User: The target is the serine protease gd N-terminal domain-containing protein from the gambiae species complex.

Target sequence: MDNNTKQPFGYVKLQGLRAYQAITLQIDMRIAAIVRKNNVGSISLYKSTSQTVRDIKKNKPAWYRVNFPYKNILPSVVAIRVNGRTICAGRRASNTESSISLQHTIYPSV

Starting nanobody, numbered sequentially: EVQLVESGGGLVQPGGSLRLSCAASGRTFSIKKMAWFRQAPGQEREFVAGIIIVIEFTLYADSVRGRFTNSRDNSKNTLYLQMNSLRAEDTAVYYCAAAVGRDGFDLTDSSDYDYWGQGTLVTVSS

Reply: All structures and outcomes here are computed predictions, with no laboratory measurement behind them.

User: What does T58I+A99G do to the nanobody?

Reply: It is predicted to bind better and becomes the running best. The starting design has no reliable pose, whereas now I58 in CDR2 makes a backbone-to-backbone hydrogen bond with Y11 on a target strand. G99 in CDR3 has no lasting contact. That bond does not need isoleucine, but a side chain favoring an extended backbone may support it. Neither mutation can be credited alone.

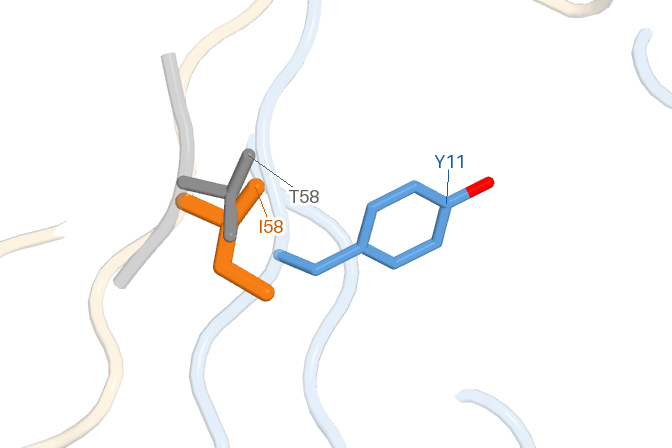
T58I beside target Y11, with the old side chain gray, the new one orange and target residues blue. Only one of the repeated predictions is pictured each time, with dashes for its possible hydrogen bonds; a bond that most other predictions lack is treated as absent in the text.

User: What about V54I+I55Q+F105L?

Reply: The modelled interface deteriorates sharply, leaving no dependable pose. In the running best, CDR2's V54 touches target I87, I55 rests against target I80 and I87, and CDR3's F105 covers target V77, C88 and A89. Putting polar glutamine on this hydrophobic surface, or removing the ring, could each be costly.

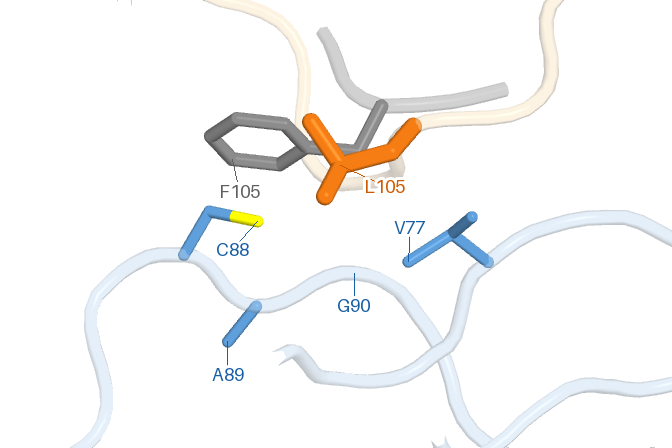
F105L near target V77, C88, A89 and G90.

User: And D103G+F105Y+Y113F, all in CDR3?

Reply: This is predicted to strengthen binding and becomes the running best. Y105 keeps an aromatic ring against target V77, C88 and A89, just as phenylalanine did. Binder positions 103 and 113 have no steady contact before or after, so the contacts do not explain the gain.

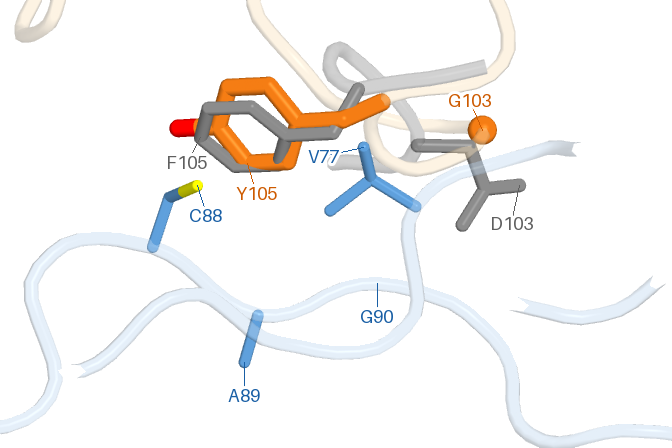
F105Y and D103G with target V77, C88, A89 and G90.

User: How does F57K+I58F+L59R fare?

Reply: It is predicted to bind far worse, and no clear pose emerges. Binder F57 had nestled against target V12, F68 and V77, with L59 also on F68. Long, positively charged side chains probably suit that oily patch poorly. The position bonding to target Y11 changes too, so the cause is uncertain.

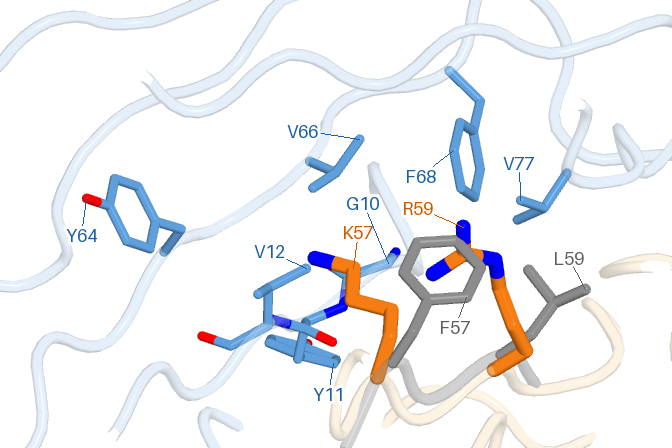
F57K and L59R laid onto the earlier pose, near target Y11, V12, F68 and V77.

User: What happens with I53V+L59M+T108V?

Reply: The modelled interface improves greatly, making this the running best. Binder M59 keeps leucine's contact with target F68 and also reaches L74, plausibly because methionine is longer and more flexible. V108 in CDR3 touches target L74 as threonine did, but with a methyl replacing the hydroxyl, a natural match for leucine. V53 stays out of steady contact, like the isoleucine before it. The gain belongs to the set, and comes although binder I55 loses a backbone hydrogen bond with target K13.

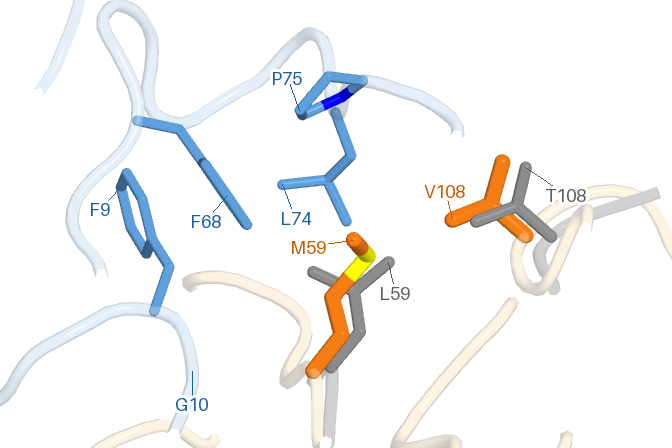
L59M and T108V near target F68, L74 and P75.

User: What does M59L+Y105N do?

Reply: It is predicted to weaken binding greatly. Back as leucine, binder position 59 touches target F68 but no longer L74. Tyrosine at 105 lay against target C88 and A89, whereas asparagine touches C88 and hydrogen-bonds to the backbone of A89. Elsewhere, binder F57 loses target F68, and binder Y60 loses its backbone bond with target F9. The new polar bond apparently cannot offset these losses.

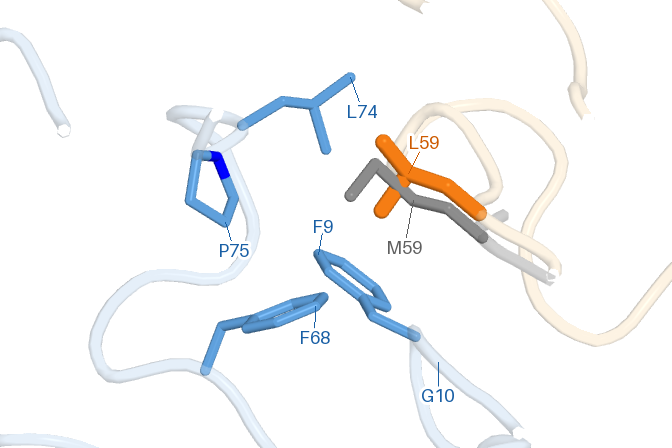
M59L near target F9, F68 and L74.

User: How about E56K+I58R+M59I in CDR2?

Reply: Predicted binding is much worse, without a settled pose. Binder E56 had lain alongside target K13 and formed a salt bridge with it, so lysine would turn attraction into repulsion. Arginine adds more positive charge nearby, and the shorter isoleucine may not span target F68 and L74 as methionine does.

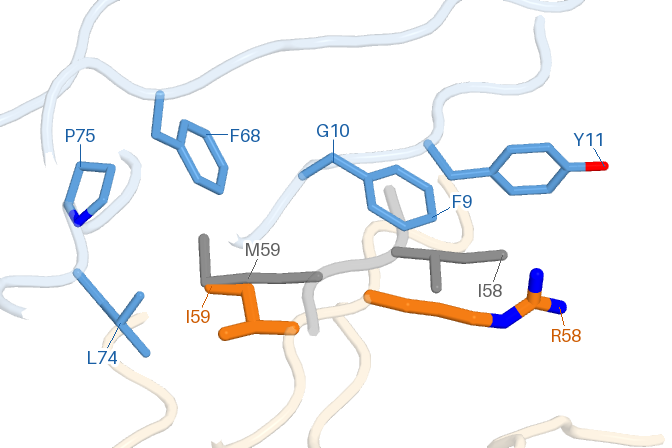
M59I and I58R near target Y11, F68 and L74.

User: And I55M+E56L+D106L?

Reply: The modelled interface deteriorates badly, and the pose becomes uncertain. The leucines remove the salt bridges from binder E56 to target K13 and from CDR3's D106 to target R30. Methionine may also fit differently where I55 meets target L14, I80 and I87. Extra hydrophobicity seems a poor trade for charge pairing.

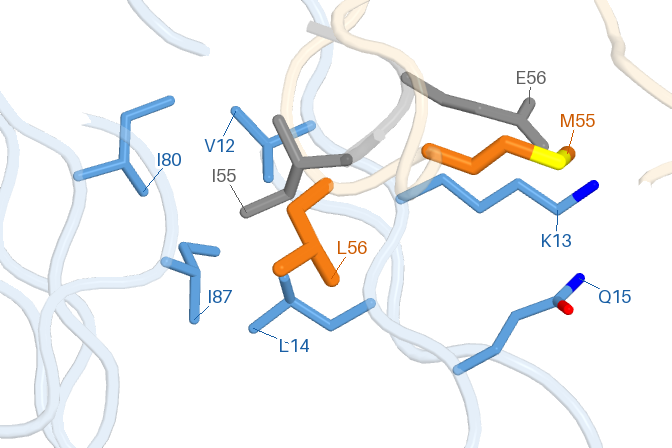
I55M and E56L near target K13, L14, I80 and I87.

User: What comes of F57Y+I58L+D106T?

Reply: This design is predicted to bind far worse and has no reliable placement. In the running best, F57 sits among target V12, I27, F68, V77 and I80, where a hydroxyl may find neither room nor a partner. Threonine also gives up the salt bridge to target R30, and leucine might support the backbone bond to target Y11 less well.

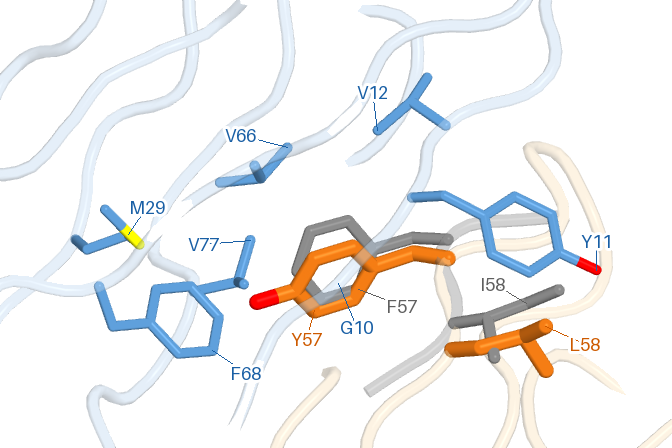
F57Y and I58L near target Y11, V12, F68 and V77.

User: What about F57Y+Y105K?

Reply: Binding is predicted to weaken greatly, with no convincing pose. Here D106 is retained, which adds to the suspicion that tyrosine fits F57's hydrophobic pocket poorly. But lysine also replaces the ring lying on target C88 and A89, so F57Y is still not isolated.

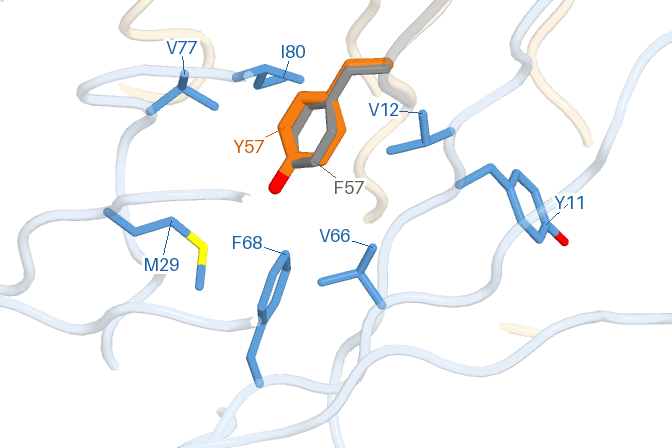
F57Y among target V12, F68, V77 and I80.

User: How does E56R+F57R+D106N turn out?

Reply: The modelled interface deteriorates severely and has no well-defined arrangement. R56 would face target K13 with a like charge, R57 would bring charge into the hydrophobic pocket, and neutral N106 cannot form a salt bridge with target R30. Any of these could contribute.

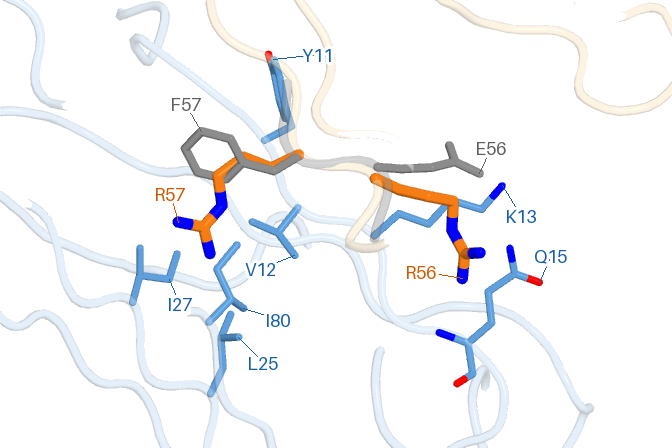
F57R and E56R laid onto the earlier pose, near target V12, K13, I27 and I80.

User: And Y105F+D106E?

Reply: It is predicted to bind much worse. Binder F105 still lies against target C88 and A89, but E106 hydrogen-bonds to target S76 in place of aspartate's salt bridge with R30. This suggests that length matters at 106 as well as charge, although the missing hydroxyl at 105 may also play a part.

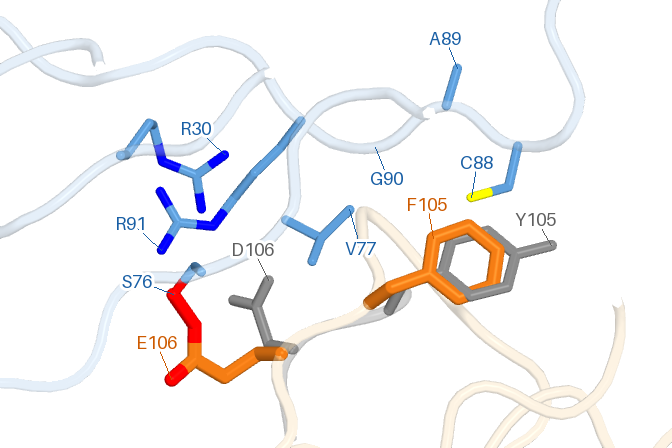
Y105F and D106E near target R30, S76, C88 and A89.

User: What is the effect of I52H+M59K+Y105I?

Reply: Predicted binding weakens sharply, and no pose is trustworthy. CDR2's I52 had touched target V77, and M59 had spanned target F68 and L74. Histidine and lysine bring polarity to those nonpolar spots, while isoleucine lacks the flat ring that covered target C88 and A89.

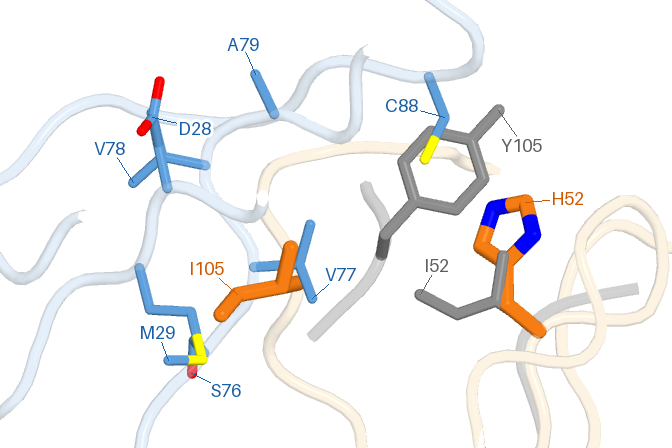
Y105I and I52H laid onto the earlier pose, near target S76, V77 and C88.

User: What about V54T+I55S+I58M?

Reply: The modelled interface deteriorates markedly, with the binder's position unresolved. Threonine and serine place hydroxyls where V54 and I55 had covered target I87 and, through I55, L14 and I80. Serine is also much smaller, so lost hydrophobic packing is a likely cause. The part played by I58M, at the backbone bond to target Y11, is unclear.

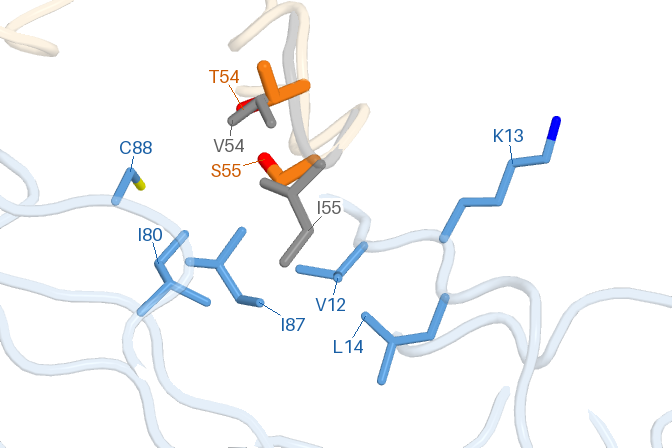
I55S and V54T laid onto the earlier pose, near target L14, I80 and I87.

User: How does K32R+Y105N+V108R do?

Reply: It is predicted to bind far worse and finds no dependable pose. K32 in CDR1 had no steady contact, so suspicion falls more on CDR3. Asparagine removes the ring from target C88 and A89, and arginine puts a bulky charge where valine met target L74.

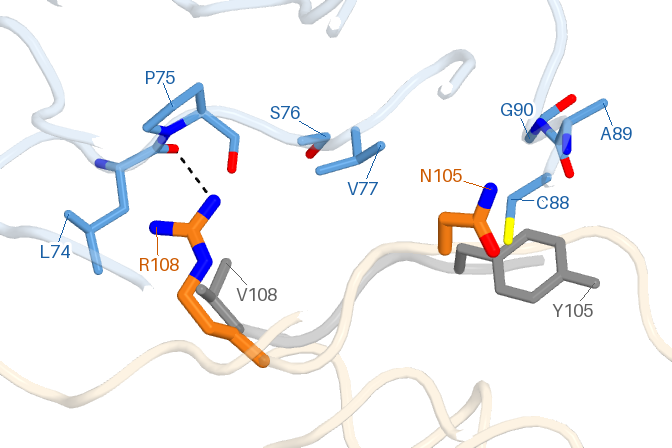
Y105N and V108R near target L74, V77, C88 and A89.

User: And F57D+Y105I+D106Q?

Reply: This is predicted to weaken binding greatly, again without a clear pose. Aspartate at 57 would underfill the pocket around target V12, I27 and F68, and burying its charge is probably costly. The ring at 105 and the salt bridge to target R30 are removed as well.

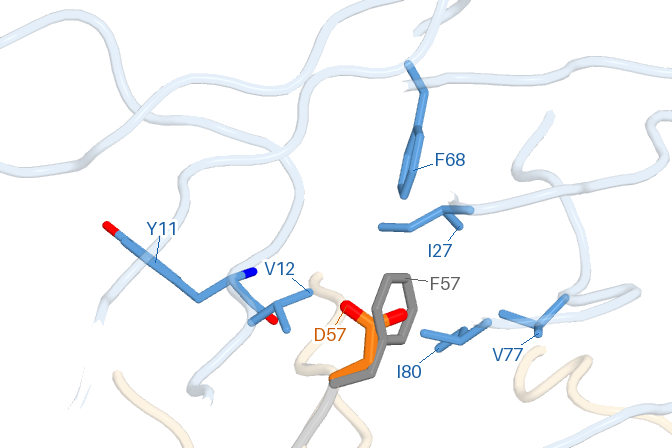
F57D laid onto the earlier pose, among target V12, I27, F68, V77 and I80.

User: What does V54D+F57L+Y105Q do?

Reply: The modelled interface deteriorates steeply, leaving the pose in doubt. D54 would set a charge against target I87, and Q105 replaces the ring on target C88 and A89 with a polar chain. L57 stays hydrophobic but may fill less of the pocket than phenylalanine.

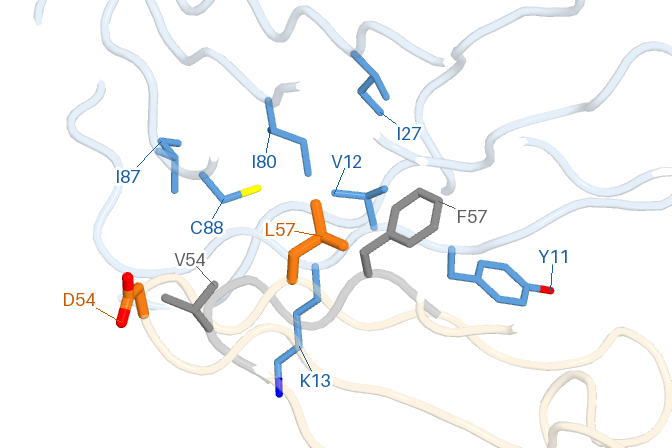
F57L and V54D near target V12, I27, I80 and I87.

User: Which design is best overall?

Reply: It is the one combining I53V+T58I+L59M+A99G+D103G+F105Y+T108V+Y113F, which has a confident modelled interface and is predicted to bind far better than the start.

Its sequence is: EVQLVESGGGLVQPGGSLRLSCAASGRTFSIKKMAWFRQAPGQEREFVAGIIVVIEFIMYADSVRGRFTNSRDNSKNTLYLQMNSLRAEDTAVYYCAAGVGRGGYDLVDSSDFDYWGQGTLVTVSS

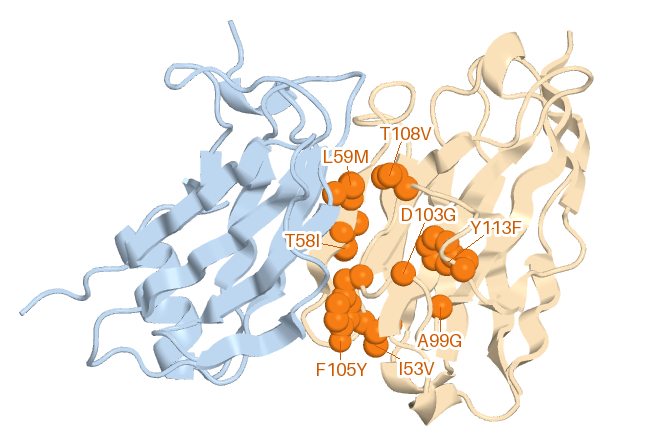
The final complex, with the target pale blue, the binder pale orange and side chains that differ from the start as orange spheres.

User: What does this target want from a binder?

Reply: The predictions favor a hydrophobic CDR2 lying along the target's strands, with backbone hydrogen bonds from binder I58 to target Y11 and binder Y60 to target F9. At its center, they favor phenylalanine at 57, among target V12, I27, F68, V77 and I80. Around it, branched nonpolar side chains at binder 52, 54 and 55 cover target V77, L14, I80 and I87.

Methionine at binder 59 spans target F68 and L74, with binder V108 and framework F47 also meeting L74. Framework D62 and R65 rest against target F9, and R65 bonds to the backbone of target Q7. The predictions also favor an aromatic ring at binder 105, tyrosine in the best design, over target C88 and A89, along with glutamate at 56 for target K13 and aspartate at 106 for target R30.

They argue against polar or charged side chains on the hydrophobic patches, and against neutralizing or reversing those acids. Even similar replacements such as F57Y and D106E appear only in designs predicted to bind far worse. Because mutations always come in groups, these preferences are inferences from the overall pattern.